Q: The target is a thioredoxin protein from Burkholderiales: MAPLLVACLCAQWCGICRDWRAGFDALAAQLPPNVAVRWAWIDVEDCADALGDFEPPNFPVLAVQRGGDLLYCAPLPQQPALWLRVLTELARVDGAAARQLAQQAAKAGLPDLRSLI

The starting binder is this nanobody, numbered sequentially along its chain: QVQLQESGGGLVQPGGSLRLSCAASGFRVRLFGISWVRQAPGEGREWVSSIIGFNDDTYYADSVKGRFTIARDNVKNTLYLLMDSLKSDDTAVYYCARTSKRKQLTSWGQGTQVTVSS

A model of the two together, with the target as the first chain:
Amino acid sequence: MAPLLVACLCAQWCGICRDWRAGFDALAAQLPPNVAVRWAWIDVEDCADALGDFEPPNFPVLAVQRGGDLLYCAPLPQQPALWLRVLTELARVDGAAARQLAQQAAKAGLPDLRSLI
Amino acid sequence: QVQLQESGGGLVQPGGSLRLSCAASGFRVRLFGISWVRQAPGEGREWVSSIIGFNDDTYYADSVKGRFTIARDNVKNTLYLLMDSLKSDDTAVYYCARTSKRKQLTSWGQGTQVTVSS
């Protein structure tokens, strides 16, 4: 399986985002070592042209992609245990469950994360 | 493509009022800080007002505080600057600009002329 691309989408004007950065960066050390992940912090102000009409209701936003398939895109409270639980569940997802998650995640209107990093 | 278009400028008498508009396309105004900036003839650009964040936090230069109001319509993807009690010192070209990463202004409109006759 391709590694997960795990992104936090945030804005510099958002105080919660600024406070969360260190917790996000620390998540890699807290995942099981058998989970292959690429990590990205995406400031929406740096990629406005690519984001177009994407308009999340809150920050931080967790976005997770495998290959070209976006599996998750939603605001998630800045709690390390919650992020780790979601990522652990997404790392196991395959087949029909992965397709169902991708159908739901596509509704967010986020472009391919590989174009944002 | 990101575009900003200012409108609503004109000639007014001192004490008069105007409403400027800034129509945005190619990005959602709710996600960014957006500012009004003005430039009088022969002078540098002067920051006027900003709106930022999901709570629409607003900021004003001392020279306009109490007279100008910045507003944002997220449905129409449009900014406004409501200007009351206009003075001849307010004469300038007014620009709408996207603000990013503290004090950096990116993406500019073409400007709209405001002239306050004294």

A: All structures and outcomes here come from a model that predicts and scores the interface, and none is confirmed by experiment.

Q: What does the binder mutation F54→Y do?

A: Binder F54, in CDR2, rests against target W13, N58 and F59. With tyrosine the design ranks lower, so the starting sequence remains the template, the best design so far. The variant cannot be placed reliably on the target. The added hydroxyl may be hard to accommodate in this largely aromatic patch.

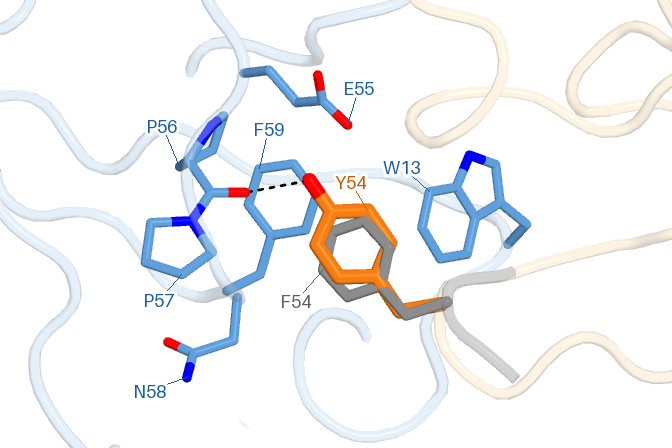
F54→Y is shown near target W13, N58 and F59, with the old side chain gray, the new one orange and target residues blue. Each close-up shows one of several predicted models, with close polar atoms joined by dashes; the text follows the consensus of the predictions, so the two can differ.

Q: What about D56→A/S100→R?

A: D56 in CDR2 has no consistent target contact, and S100 in CDR3 just grazes target E45. The pair is predicted to stabilize the complex and becomes the template. R100 lies against target E45 and D46 and forms a salt bridge with D46, while binder K101 loses its own bridge to that residue. Arginine plausibly suits this acidic helix, though neither mutation is tested alone.

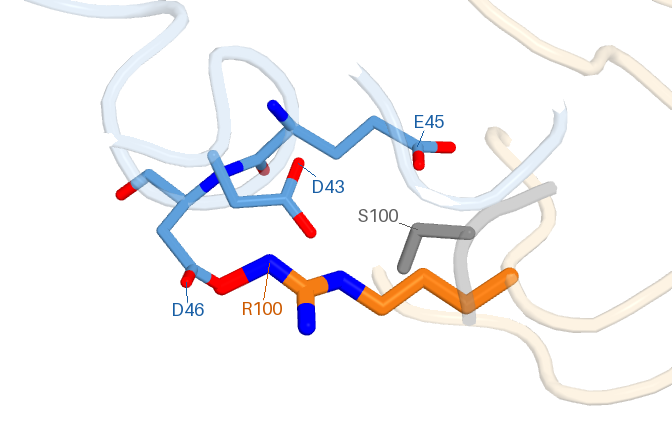
S100→R is shown with target D43, E45 and D46.

Q: How does K101→S compare?

A: In this template, K101 in CDR3 has no lasting contact with the target. The design ranks about level and is not kept. Serine only brushes target Q12 and E45, so there is probably little to gain or lose here.

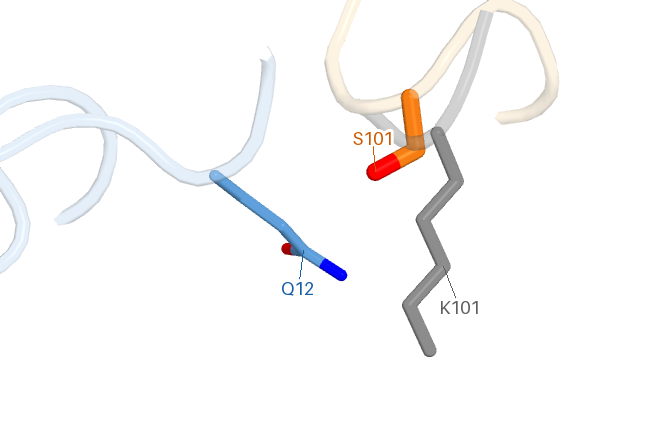
K101→S is shown beside target Q12.

Q: What happens with F32→G?

A: F32 in CDR1 sits against target E45 and A48. Glycine is inferior by the score, and the model finds no convincing arrangement of the complex. Removing the ring probably leaves a gap against the helix, and glycine may also loosen the loop.

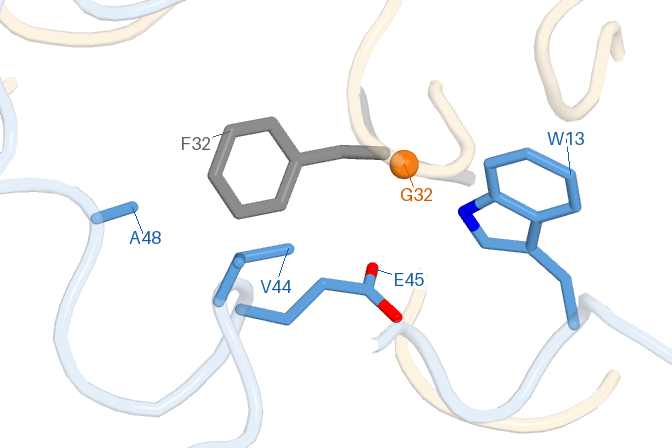
F32→G appears with target W13, V44, E45 and A48.

Q: And G26→K/F27→V?

A: Both CDR1 residues are peripheral: G26 skims target A48 and G52, and F27 skims G52. The ranking is essentially unchanged, and the template stays. Both new residues lightly touch A48 and G52, and binder V2 gains a backbone hydrogen bond to target D49. This edge seems to tolerate the pair, although opposing effects could cancel.

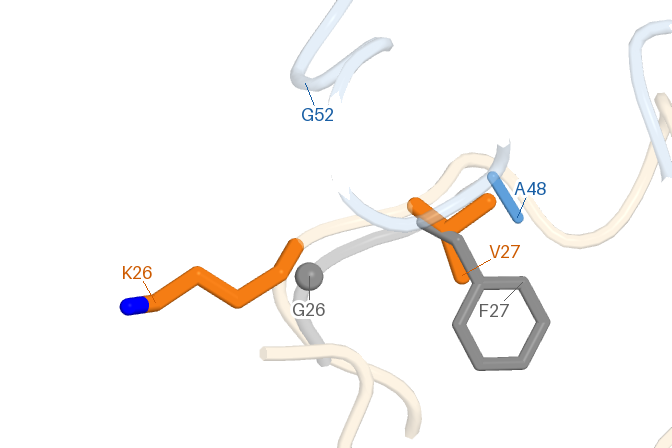
G26→K/F27→V is drawn with target A48 and G52.

Q: How does R30→S/R98→S fare?

A: R30 in CDR1 lies along target E55, forms a salt bridge with it, and hydrogen-bonds to the backbone of P56 and P57. R98 in CDR3 has only glancing contact with target E45 and A48. The design ranks lower and has no dependable placement. Serine lacks arginine's reach and charge, which likely matters on this acidic surface, but the cost cannot be divided between the mutations.

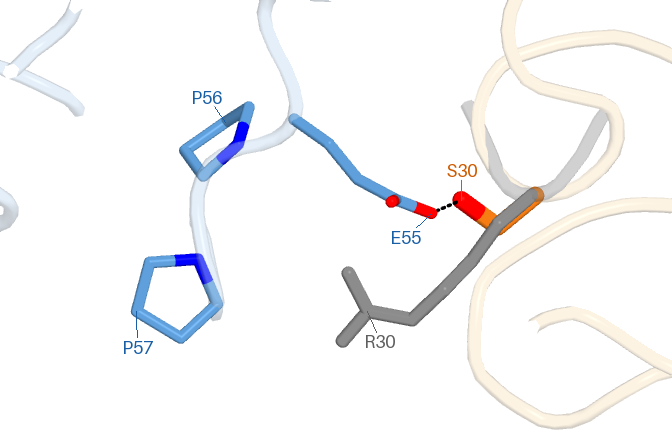
R30→S is shown with target E55, P56 and P57.

Q: What does R28→D do?

A: R28 in CDR1 contacts target D53 and E55, making a salt bridge with E55. Aspartate is predicted to destabilize the complex greatly, and the binder's position becomes uncertain. The likely cause is that a negative charge now faces two acidic residues, turning attraction into repulsion.

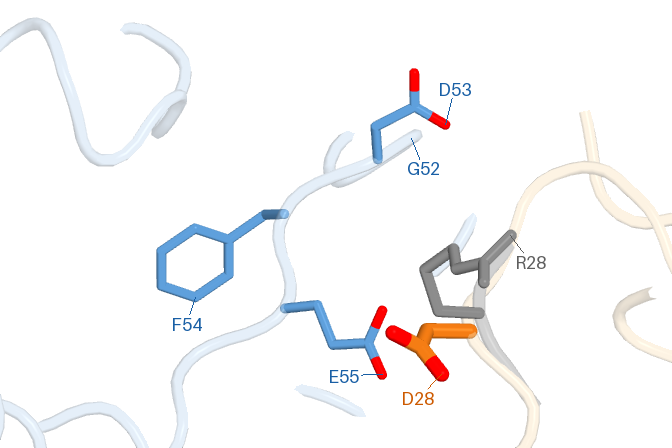
R28→D is overlaid on the template's pose, near target G52, D53, F54 and E55.

Q: What about F54→L in the binder?

A: In the current template, this ring meets target W13, P57, N58 and F59. Leucine is inferior by the score and yields no trustworthy contacts. Since tyrosine also falls short, neither hydrophobicity nor aromaticity alone seems sufficient. The patch appears to prefer a flat, wholly nonpolar ring.

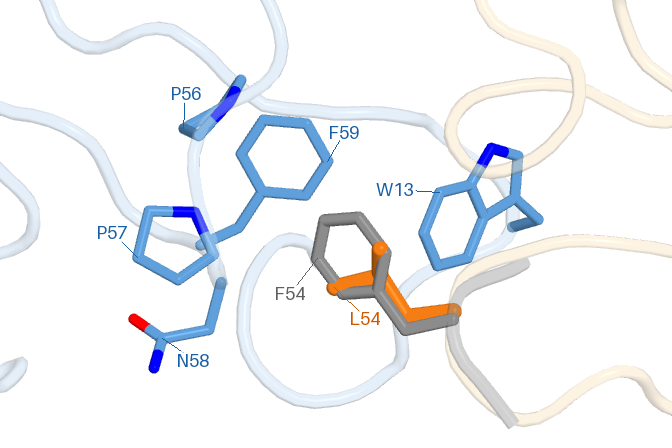
F54→L appears among target W13, P57, N58 and F59.

Q: How does G26→E compare?

A: G26 makes only faint contact with target A48 and G52. The design ranks far lower, with no well-defined binding position. Glutamate may be repelled by nearby target acids such as D49 and D53. Charge is a likelier explanation than the loss of glycine, because lysine is tolerated here alongside F27→V.

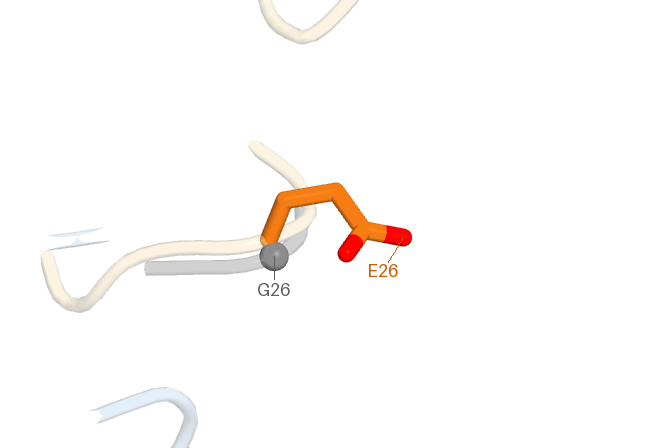
G26→E is shown with no target residue near enough to draw.

Q: And R30→M?

A: R30 pairs with target E55 and bonds to the backbone at P56 and P57. Methionine is far inferior by the score, and the model cannot settle on a complex. It retains much of arginine's length but has no charge or side-chain hydrogen-bond donors, suggesting that the guanidinium tip is what counts.

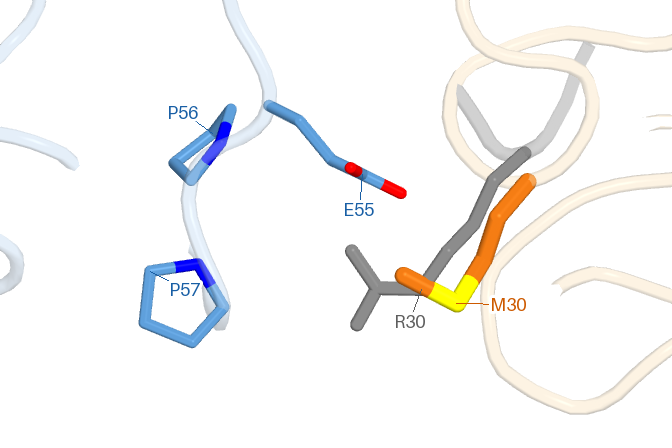
R30→M is drawn beside target E55, P56 and P57.

Q: What happens with Q104→E?

A: Q104 in CDR3 makes no persistent contact with the target. The design ranks higher and becomes the template. Glutamate makes none either, but binder K101 regains its salt bridge with target D46 and adds a backbone hydrogen bond to E45. The effect may be indirect, with the new acid helping to arrange an otherwise very basic loop.

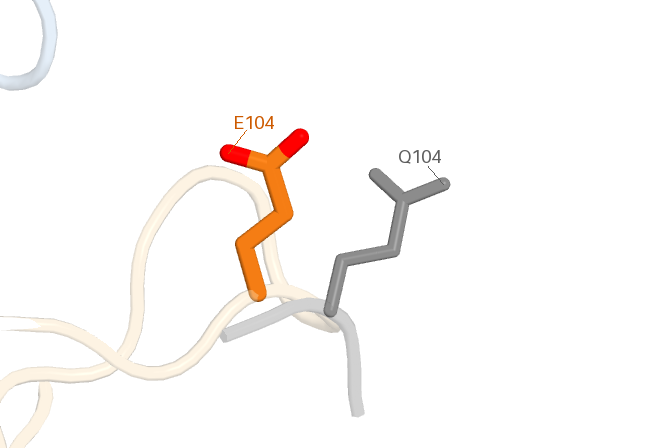
Q104→E is shown with no target residue within drawing range.

Q: What does R102→G do?

A: R102 in CDR3 leans on target W13 and hydrogen-bonds to its backbone, while sitting close to the like charge of target R18. Glycine is predicted to stabilize the complex and is carried forward. G102 has no steady contact of its own, while binder R100 gains packing against target E45. Relief of repulsion, or a more pliable loop, may outweigh the lost contacts.

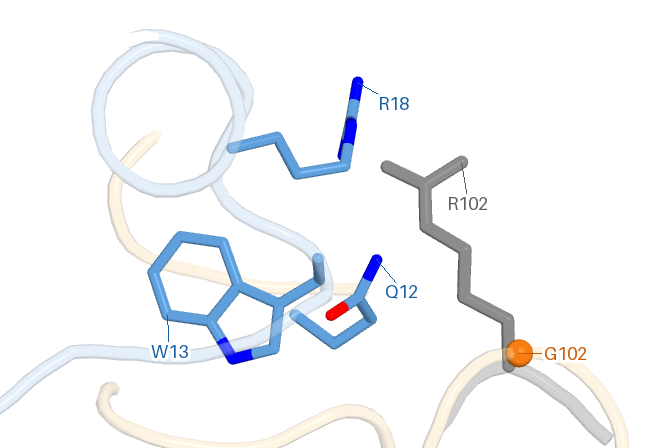
R102→G appears with target Q12, W13 and R18.

Q: How does F32→V fare?

A: F32 now covers target V44, E45 and A48. Valine ranks far lower. Of those three it reaches only E45. Binder R30 also loses its hydrogen bonds to target P56 and P57, and binder L31 comes away from P56. Binder F27 gains contact with target A48 and R30 a salt bridge with target E55, apparently without compensating. The large ring may position CDR1 as well as cover the helix.

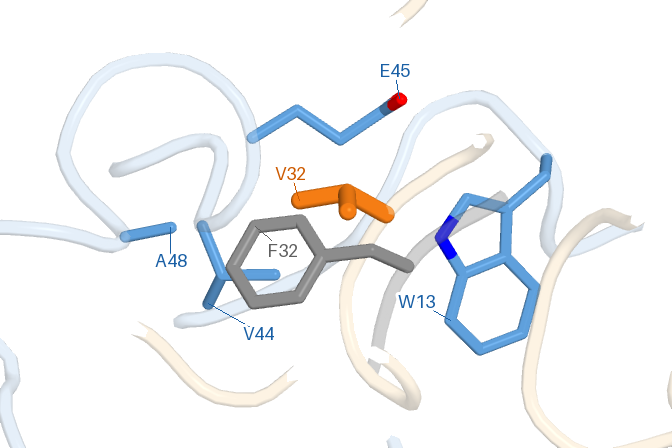
F32→V is shown with target W13, V44, E45 and A48.

Q: What about N55→D/K101→R?

A: N55 in CDR2 has no regular target partner. K101 rests on target D43, makes a backbone hydrogen bond to E45 and bridges to D46. The design is about equal by the score, so the template is retained. D55 stays uninvolved, while R101 keeps the E45 and D46 bonds, adds a salt bridge with D43 and touches target Q12. Target E55 gains a bridge to binder R30 but loses contact with binder L31. Extra salt bridges do not necessarily improve the prediction.

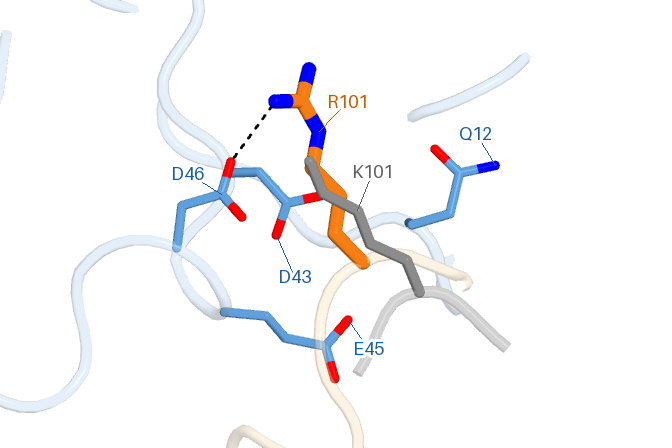
K101→R is drawn with target Q12, D43, E45 and D46.

Q: And T99→N?

A: T99 in CDR3 just brushes target E45. Asparagine is superior by the score and joins the template. Its contact with E45 is similarly faint, but V2 in the binder's framework gains a backbone hydrogen bond to target D49. The local contacts do not explain the gain, though a small shift in how the binder sits is possible.

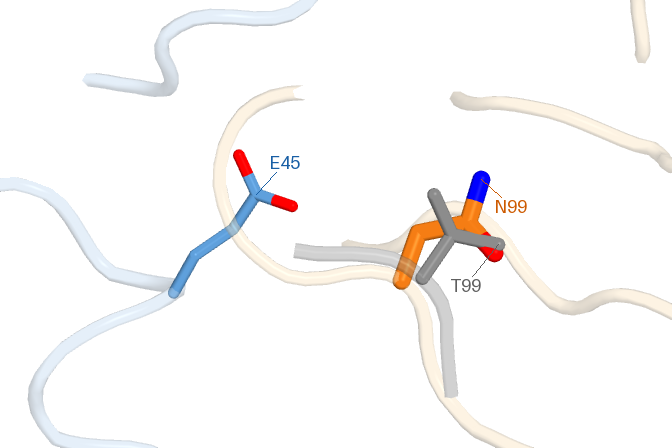
T99→N is shown beside target E45.

Q: How does L31→Y compare?

A: L31 in CDR1 makes a backbone hydrogen bond to target W13 and nestles among the target's F54, P56 and F59. Tyrosine is predicted to destabilize the complex severely, leaving no reliable placement. This hydrophobic pocket is probably too tight for a larger ring with a polar tip.

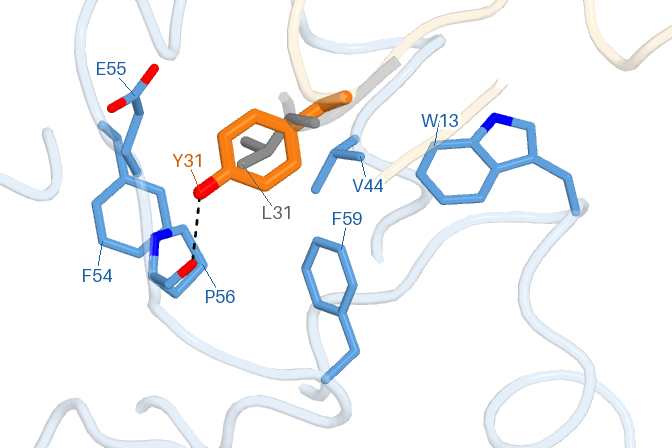
L31→Y appears among target W13, F54, P56 and F59.

Q: What does R30→Y do?

A: Here R30 lies against target E55 and P57 and bonds to the backbone of P56 and P57. The design ranks far lower. Tyrosine still touches E55 and hydrogen-bonds to the backbone of E55 and P56, but no longer engages P57. Binder V2 loses its hold on target A48 and D49, and binder R28 leaves target D53. A rigid, neutral ring seems unable to replace arginine without disturbing the wider interface.

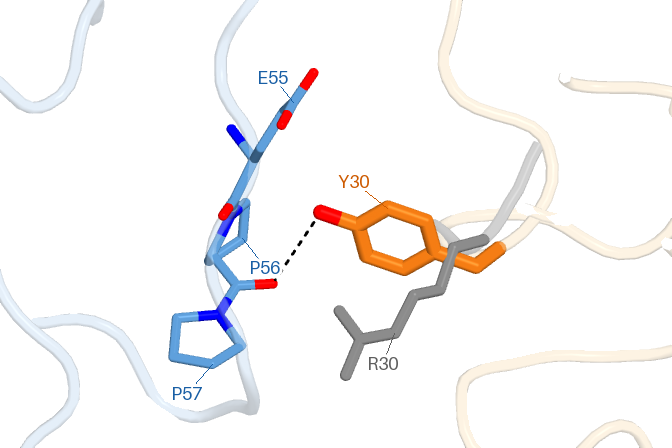
R30→Y is shown with target E55, P56 and P57.

Q: What happens with G26→K/G33→D?

A: In CDR1, G26 grazes target A48 and G52, and G33 grazes target W13. The pair is far inferior by the score, and no clear binding arrangement emerges. Because G26→K is tolerated in an earlier pairing, suspicion falls on aspartate crowding the space near W13, but no design isolates it.

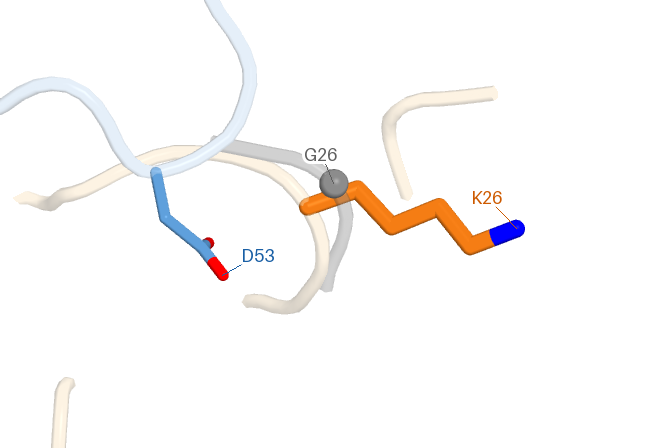
G26→K is drawn near target D53.

Q: How does F32→V fare now that the template carries N99?

A: F32 still spans target V44, E45 and A48. Valine again ranks far lower. It keeps only E45, while binder V2 loses target A48 and D49 and binder R30 loses its bond to target P56. Binder F27 picks up A48 and binder K101 bridges to target D43. The similar result on two templates suggests that valine is too small for this position.

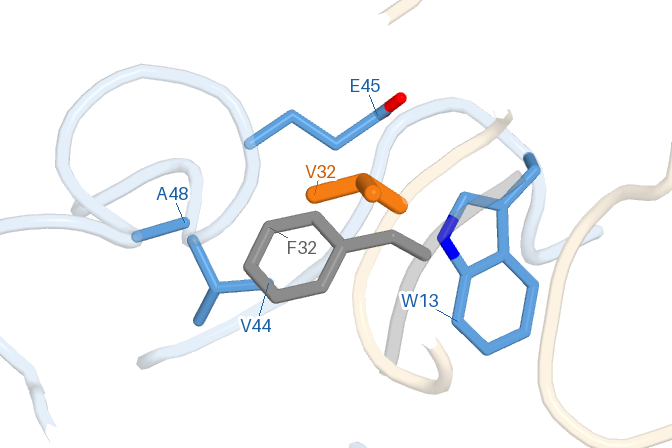
F32→V on the N99 template appears with target W13, V44, E45 and A48.

Q: Which design is best overall?

A: The template carrying D56→A/T99→N/S100→R/R102→G/Q104→E ranks far higher than the start, and its interface is predicted with confidence.

Its sequence is: QVQLQESGGGLVQPGGSLRLSCAASGFRVRLFGISWVRQAPGEGREWVSSIIGFNADTYYADSVKGRFTIARDNVKNTLYLLMDSLKSDDTAVYYCARNRKGKELTSWGQGTQVTVSS

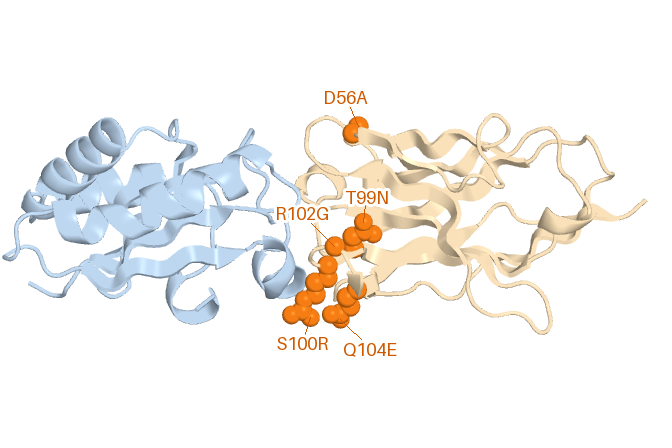
The whole final complex is shown with the target pale blue, the binder pale orange and the side chains that differ from the start as orange spheres.

Q: What does this target want from a binder?

A: The predictions favor closely fitted nonpolar side chains flanked by positive charges. On the binder, that means leucine at 31 against target F54, P56 and F59, and phenylalanine at 32 across target V44, E45 and A48. Another phenylalanine at 54 covers target W13 and P57 through F59, with binder I52 also resting on W13.

Around these, binder R28 pairs with target E55, and binder R30 donates hydrogen bonds to the target backbone at P56 and P57. In CDR3, R98, R100 and K101 engage target E45 and D46, with arginine apparently acceptable at 101 too. The predictions also favor N99, G102 and E104, which have little direct contact and may help by shaping the loop.

They disfavor acidic residues at binder positions 26 and 28, and possibly 33, along with uncharged replacements for R30, tyrosine at 31, small side chains at 32, and leucine or tyrosine at 54. Positive charge appears useful where it faces the target's acids, but is probably best avoided at binder position 102, beside target R18.